Client: The surface my binder covers is mostly beta strands, on a bacterial heavy metal-binding domain-containing protein.

The target is: MVFFGGKKRPGDEVDEQRYEAARNAYFNGRVKIVTTERVEGREIKWVFGLVASRSFSADTAFYGLVNSALEAGADAIVGYRESVAFHPEGERHFTCYGTAVFLEPQKKTGRTV

My starting minibinder, 73 residues long, is: MPRFKSAEEMIEMQRKVLENARELDDILTLSAMERVYRNTRAQADAFEFEDPEDRAEALRIVEELRQMAEAKR

Backbone model:
């Protein structure tokens, strides 16, 4: 009996491009991810709803989630959660999920005062 | 302003939300599933449908989410 993670398709160039775009969007702040229901200092304009990504790789699940937010045109994921399922065959499934939202445009830099 | 330019675009997103909710049903709490339902309902309520078949599909998705939330009580 041989288990291979049938998820891995060698040479999938489209998946690599999506992964890099999602990773860039996360690190440059285009898609914000918070465990709380709100992004501090920002108001939610629209709620898209539940987005999720599952993978045997934690990074793939995480950036897959970011990619789902990008596809929705969202700029944040609130209520970010993770779940790990343990399979008897020794494989772990990572699920990253949350609520994709649009934030109100960044207000002026001036505060009260 | 709404991101959705058409009913088709909104319904496709709602179908993905429903599919995600089905897949995560064993993980989501009642509160989380209720939030998914309410957000999807608000989208359908706010959209002006021209095609009654599109409205019916959006409402079908909303109803299924409501039932999934209710089943968690």
């Amino acid at each position: 009996m041989v288990f291979f993670g049938g998820k891995k398709r060698p040479g999938d160039e489209v998946d690599e491009q999506r992964y890099e775009a999602a990773r860039n969007a996360y690190f440059n702040g285009r898609v914000k991810i918070v465990t709380t229901e709100r992004v501090e200092g920002r108001e939610i304009k629209w709620v898209f709803g539940l987005v999720a990504s599952r993978s045997f790789s934690a990074d793939t699940a995480f950036y897959g989630l970011v990619n789902s937010a990008l596809e929705a045109g969202a700029d944040a994921i609130v209520g970010y959660r993770e779940s790990v399922a343990f399979h008897p065959e020794g494989e772990r499934h990572f699920t990253c999920y949350g609520t994709a939202v649009f934030l109100e445009p960044q207000k002026k830099t001036g505060r009260t005062v | 302003m709404p991101r959705f330019k058409s009913a088709e675009e909104m319904i496709e997103m709602q179908r993905k939300v429903l599919e995600n909710a089905r897949e995560l049903d064993d993980i989501l709490t009642l509160s989380a599933m209720e939030r998914v339902y309410r957000n999807t309902r608000a989208q359908a309520d706010a959209f002006e449908f021209e095609d009654p078949e599109d409205r019916a599909e959006a409402l079908r998705i909303v109803e299924e989410l409501r039932q999934m939330a209710e089943a968690k009580r």

Consultant: The binder lays two helices and nearby loops over those strands, from target W46 to R54 and across to S83, T95 and Y97. Every structure and outcome here is computed, not measured.

Client: Binder F4 grazes target F48, and binder Q43 hydrogen-bonds to the backbone of target V47 and F48. Which way would F4Y/Q43M move binding?

Consultant: Downward, the prediction says, with no reliable placement on the target. Methionine cannot replace glutamine's hydrogen bonds, which may contribute. The starting sequence remains the best design so far.

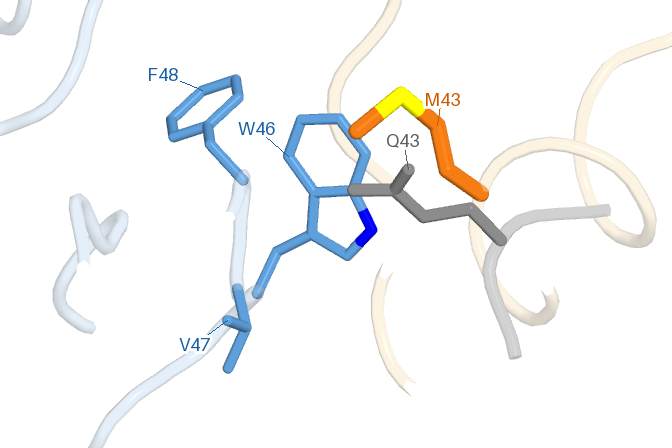
Q43M beside target W46, V47 and F48, with the old side chain gray, the new one orange and target residues blue. Only one of the repeated predictions is pictured each time, with dashes for its possible hydrogen bonds; only those that persist from model to model count as bonds in the text.

Client: Binder P2 rests on target W46, and binder V17 on target G49. Is P2I/V17I tighter or looser?

Consultant: Much looser, as predicted, and its position is uncertain. Glycine lets a neighbour come close to the strand, so even one extra carbon might crowd that spot.

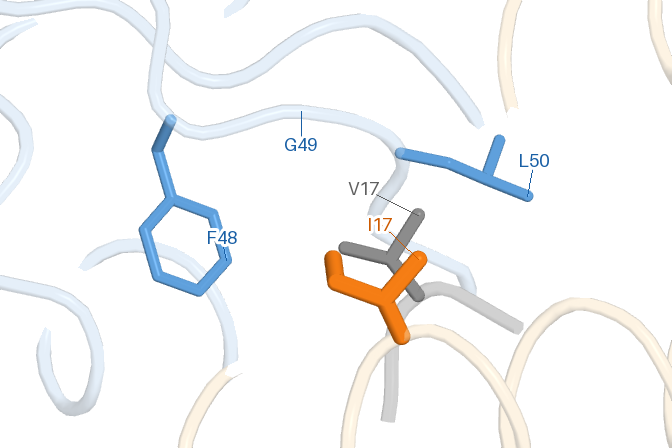
V17I with target F48, G49 and L50.

Client: What is your verdict on M1L/E23P? Binder M1 brushes target W46, and binder E23 forms a salt bridge with target R54.

Consultant: Strongly unfavourable in the prediction, with no dependable complex. Proline removes the charge and probably disrupts the first helix.

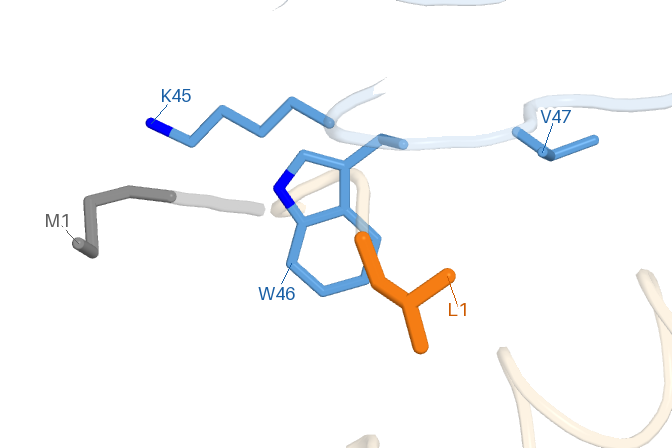
M1L, overlaid on the earlier design's pose, with target K45, W46 and V47.

Client: Binder A21 skims target L50, while binder L24 sits against target A52, T95 and Y97. True or false: A21L/L24F boosts affinity.

Consultant: False; predicted affinity falls sharply, and the docking is unresolved. Both side chains grow, perhaps holding the helix off the sheet.

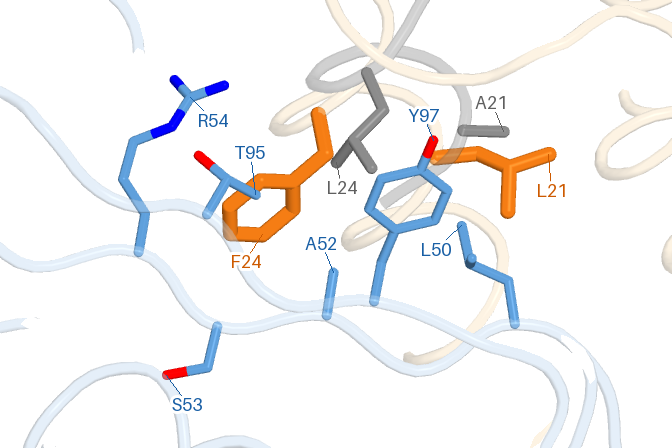
L24F and A21L with target L50, A52, T95 and Y97.

Client: Binder N39 touches target V47, and binder L59, in the third helix, has no lasting target contact. Where would N39D/L59E take binding?

Consultant: Upward, by the prediction, so both substitutions enter the best design so far. Binder D39 still touches target V47 and E59 stays clear. Both add negative charge, but the contacts don't explain the gain.

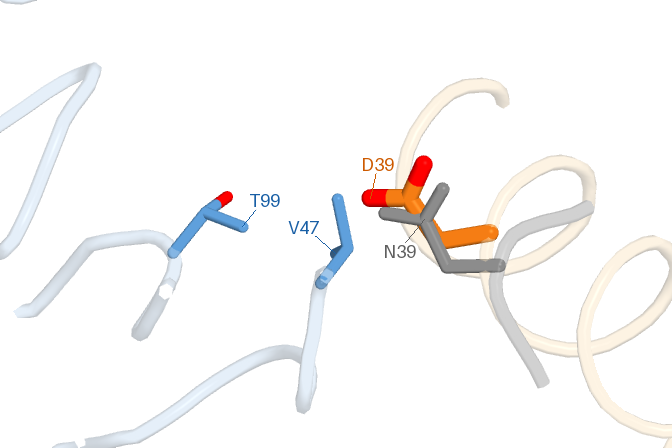
N39D with target V47 and T99.

Client: Neither M33 nor R41 of the binder steadily touches the target. Does M33A/R41K bind more tightly or more loosely than that new design?

Consultant: More loosely, in the model. The replacements also stay clear, while binder F4 loses its contact with target F48. The effect may come through the binder's own fold.

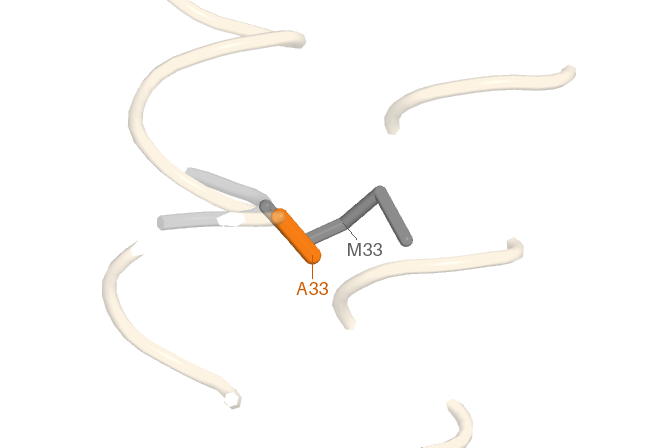
M33A, with no target residue near enough to draw.

Client: Binder R3 now leans on target W46, and binder R35 on target T99. How do you judge R3W/R35L?

Consultant: Very unfavourable for predicted binding, with no trustworthy pose. Two long, charged side chains become hydrophobic, which may suit these partly exposed sites poorly.

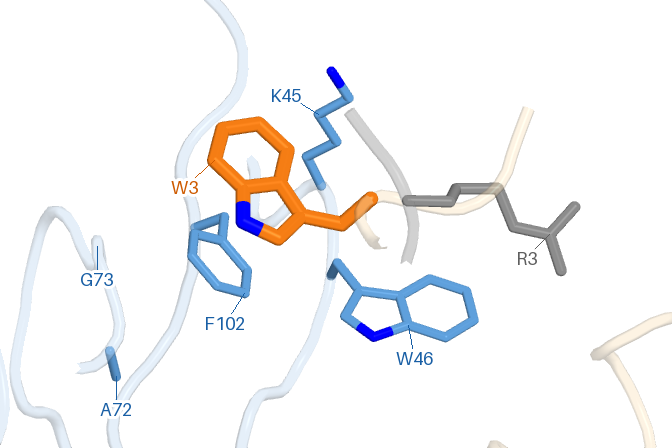
R3W with target K45, W46 and F102.

Client: Binder I27 covers target T95 and Y97, and binder V36 meets target L50. Is it true that I27H/V36W raises affinity?

Consultant: No, computed affinity drops steeply, and the binder finds no clear seat. Histidine brings polarity to a hydrophobic contact, and tryptophan is probably too large for valine's space.

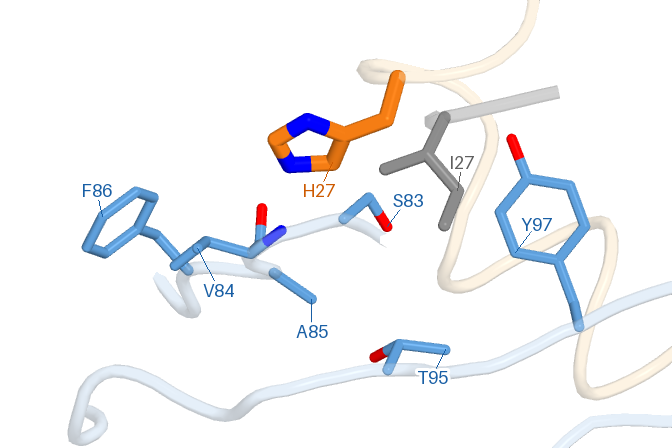
I27H with target S83, T95 and Y97.

Client: With binder V17 against target G49 and binder D39 against target V47, which direction would V17I/D39N push binding?

Consultant: Far downward, the model suggests. Both contacts survive, though binder R3 leaves target W46. This undoes half of the earlier successful pair, but V17I has also appeared in a weaker mutant, so either could be responsible.

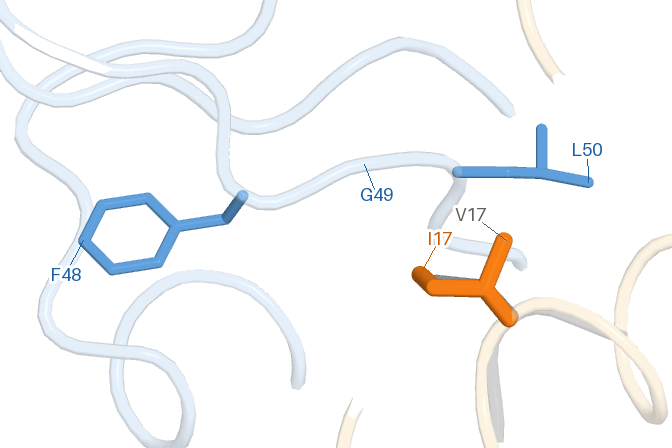
V17I with target F48, G49 and L50.

Client: Is R35Y/D39E a tighter or looser binder? It changes the binder residues lying on target T99 and V47.

Consultant: Far looser, as computed. The new side chains keep those partners, while binder F4 slips off target F48. Glutamate preserves the charge at 39, so that charge alone seems insufficient.

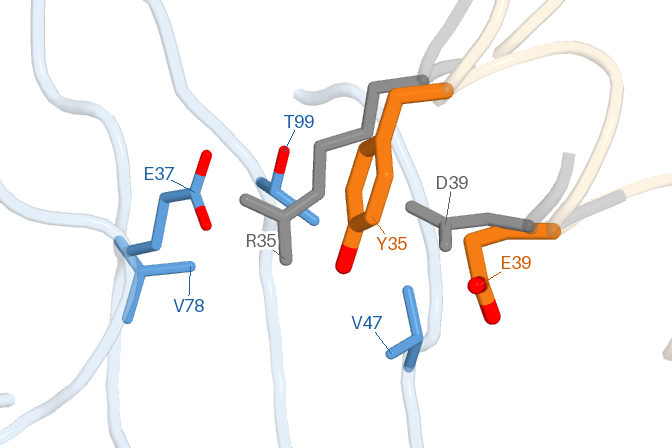
R35Y and D39E with target E37, V47 and T99.

Client: The binder's own A46 and E48 make no steady target contact. What verdict does A46S/E48D get?

Consultant: Unfavourable; predicted binding goes down, even though binder N20 gains a contact with target A52. Neither replacement engages the target. Serine and aspartate favour helices less, so the end of the second helix may loosen.

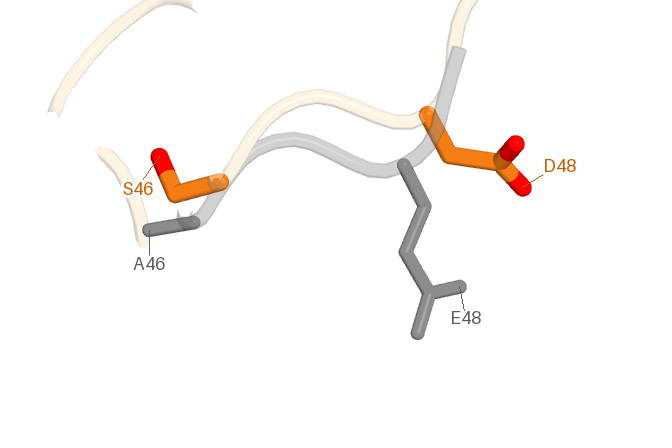
A46S and E48D, with no target residue near enough to draw.

Client: Binder M1 lightly touches target K45 and W46, as binder A21 does target L50. True or false: M1W/A21L improves affinity.

Consultant: False; expected affinity plunges, and no convincing complex forms. Both mutants containing A21L fare badly, hinting that a light contact need not mean spare room.

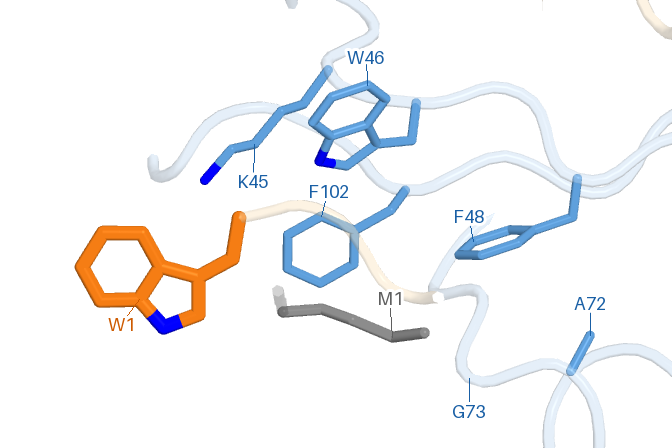
M1W, overlaid on the earlier design's pose, with target K45, W46 and F102.

Client: Binder L24 lies on target A52, T95 and Y97, and binder R35 on target T99. Where would binding go with L24M/R35L?

Consultant: Steeply down in the prediction, with the placement in doubt. Leucine's shape may matter at 24, though R35L also recurs from a weaker mutant.

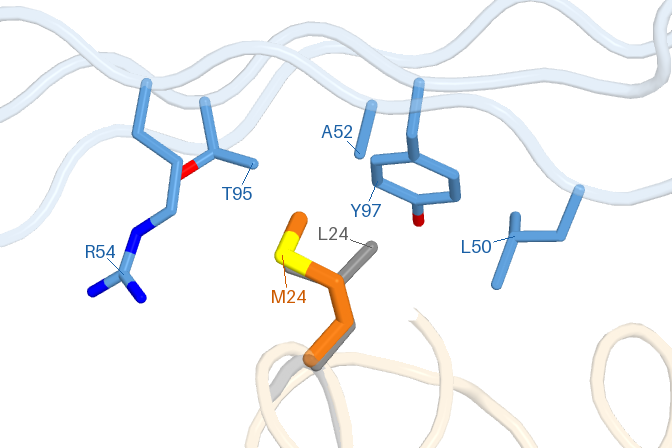
L24M, overlaid on the earlier design's pose, with target A52, T95 and Y97.

Client: Binder R3 contacts target W46, and binder D39 target V47. Tighter or looser for R3K/D39N?

Consultant: Predicted to be much looser. Both contacts persist, binder F4 shifts from target F48 to W46, and binder V17 reaches target F48. Every mutant replacing D39 does badly, which suggests aspartate matters, although it never changes alone.

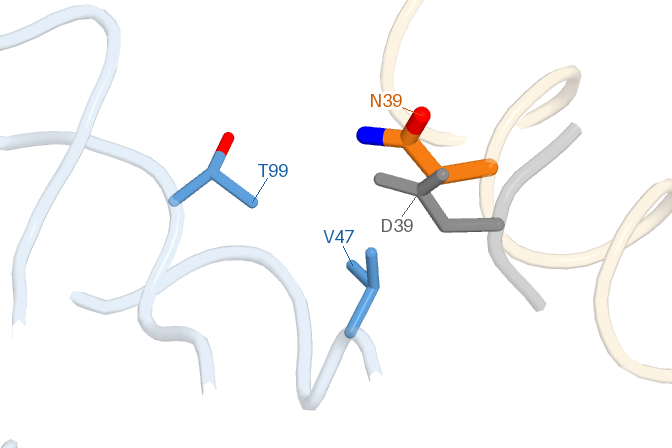
D39N with target V47 and T99.

Client: Binder M13 rests against target F48, and binder V17 against target G49. Your verdict on M13I/V17M?

Consultant: Highly unfavourable, as modelled, without a settled binding position. Branched isoleucine may lack methionine's reach, and position 17 again grows beside the strand.

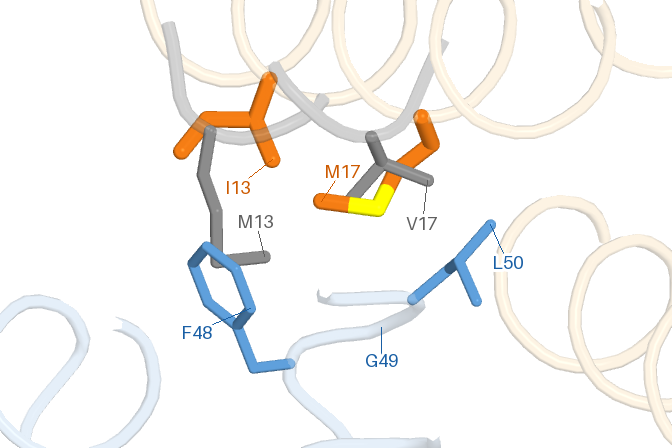
V17M and M13I with target F48, G49 and L50.

Client: Binder N20 touches target L50 and hydrogen-bonds to its backbone, while binder M13 meets target F48. True or false: M13R/N20L strengthens binding.

Consultant: True, predicted affinity rises greatly, and both substitutions join the best design so far. Binder R13 keeps the contact with target F48 and takes over hydrogen bonding to the L50 backbone, while binder L20 lies against that leucine. The pair plausibly adds hydrophobic contact while keeping the backbone satisfied.

Elsewhere, binder F4 moves from target F48 to W46, binder I27 gains target S83, and binder A32 gains target Y97. Binder V17 and L24 let go of target G49 and A52, respectively.

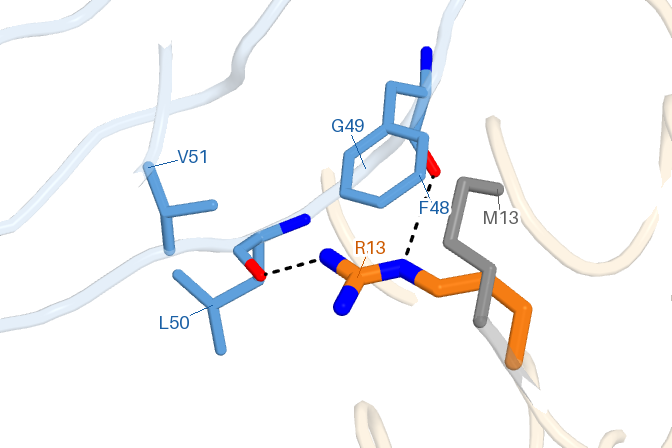
M13R with target F48, G49, L50 and V51.

Client: In that design, binder V17 and A21 only graze target L50. Which way would V17F/A21R send binding?

Consultant: A long way down, the prediction says, with no credible docking. As in every earlier enlargement at these positions, crowding is a plausible cause.

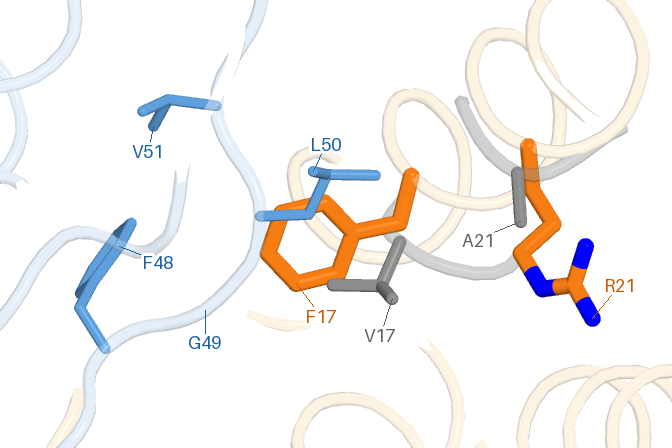
V17F and A21R with target F48, G49, L50 and V51.

Client: Binder F4 sits on target W46, and binder Q43 hydrogen-bonds to the target's V47 backbone. Does F4N/Q43T tighten or loosen binding?

Consultant: It loosens predicted binding. Neither shorter side chain holds the target, probably for lack of reach. Binder M1 loses target K45, binder I27 loses target S83, and binder R13 loses its backbone bond. New contacts from binder L20 to target V51 and A52, and binder L24 to target R54, evidently don't compensate.

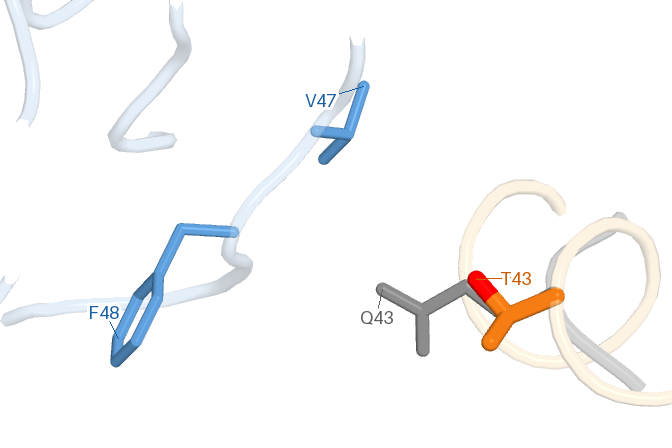
Q43T with target V47 and F48.

Client: Binder R13 touches target F48 and bonds to the L50 backbone, and binder R38 brushes target E37. How do you rate R13H/R38E?

Consultant: Neutral; predicted binding is about level, so neither substitution is kept. Binder H13 stays on target F48 and bonds to that residue's backbone instead, perhaps an adequate replacement. Binder E38 has no lasting contact, binder L20 gains target V51 and A52, and binder A32 loses target Y97.

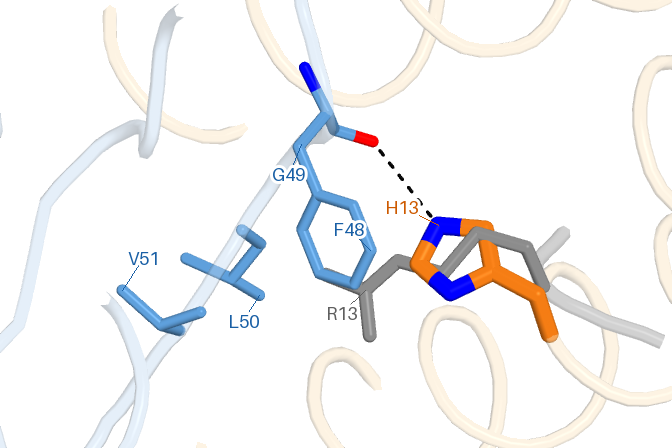
R13H with target F48, G49, L50 and V51.

Client: Which design comes out best overall?

Consultant: The one carrying M13R/N20L/N39D/L59E, predicted to bind far better than the start, with a confidently modelled interface.

Its sequence is: MPRFKSAEEMIERQRKVLELARELDDILTLSAMERVYRDTRAQADAFEFEDPEDRAEAERIVEELRQMAEAKR

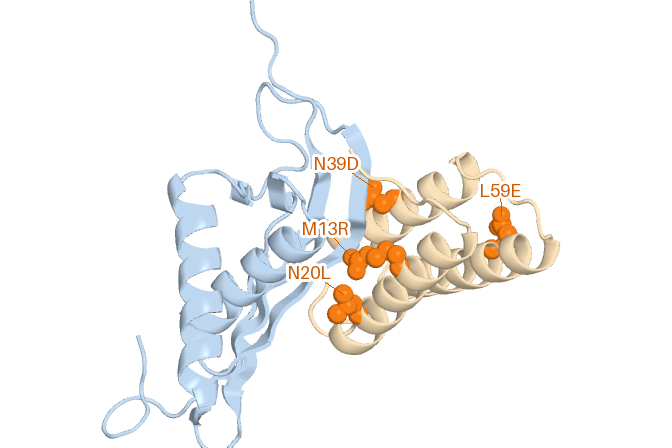
The whole final complex, with the target pale blue, the binder pale orange and side chains differing from the start as orange spheres.

Client: What does this target want from a binder?

Consultant: The predictions favour hydrophobic cover for the sheet and polar partners for its exposed backbone, though paired substitutions leave individual roles inferred. Along the target's V47 to L50 stretch, that means arginine or perhaps histidine at binder 13, glutamine at 43 and aspartate at 39, with binder L20 and V36 against target L50.

Binder I27, L28 and A32 cover target Y97 with aliphatic side chains. Binder R35 lies on target T99 and bonds to the E37 backbone. The binder's first four residues spread over target K45, W46 and F102, with aromatic F4 on the tryptophan.

The predictions argue against enlarging binder 17, 21 or 36, replacing L24, R35 or D39, and putting proline in the first helix. Even conservative changes away from the interface deserve caution.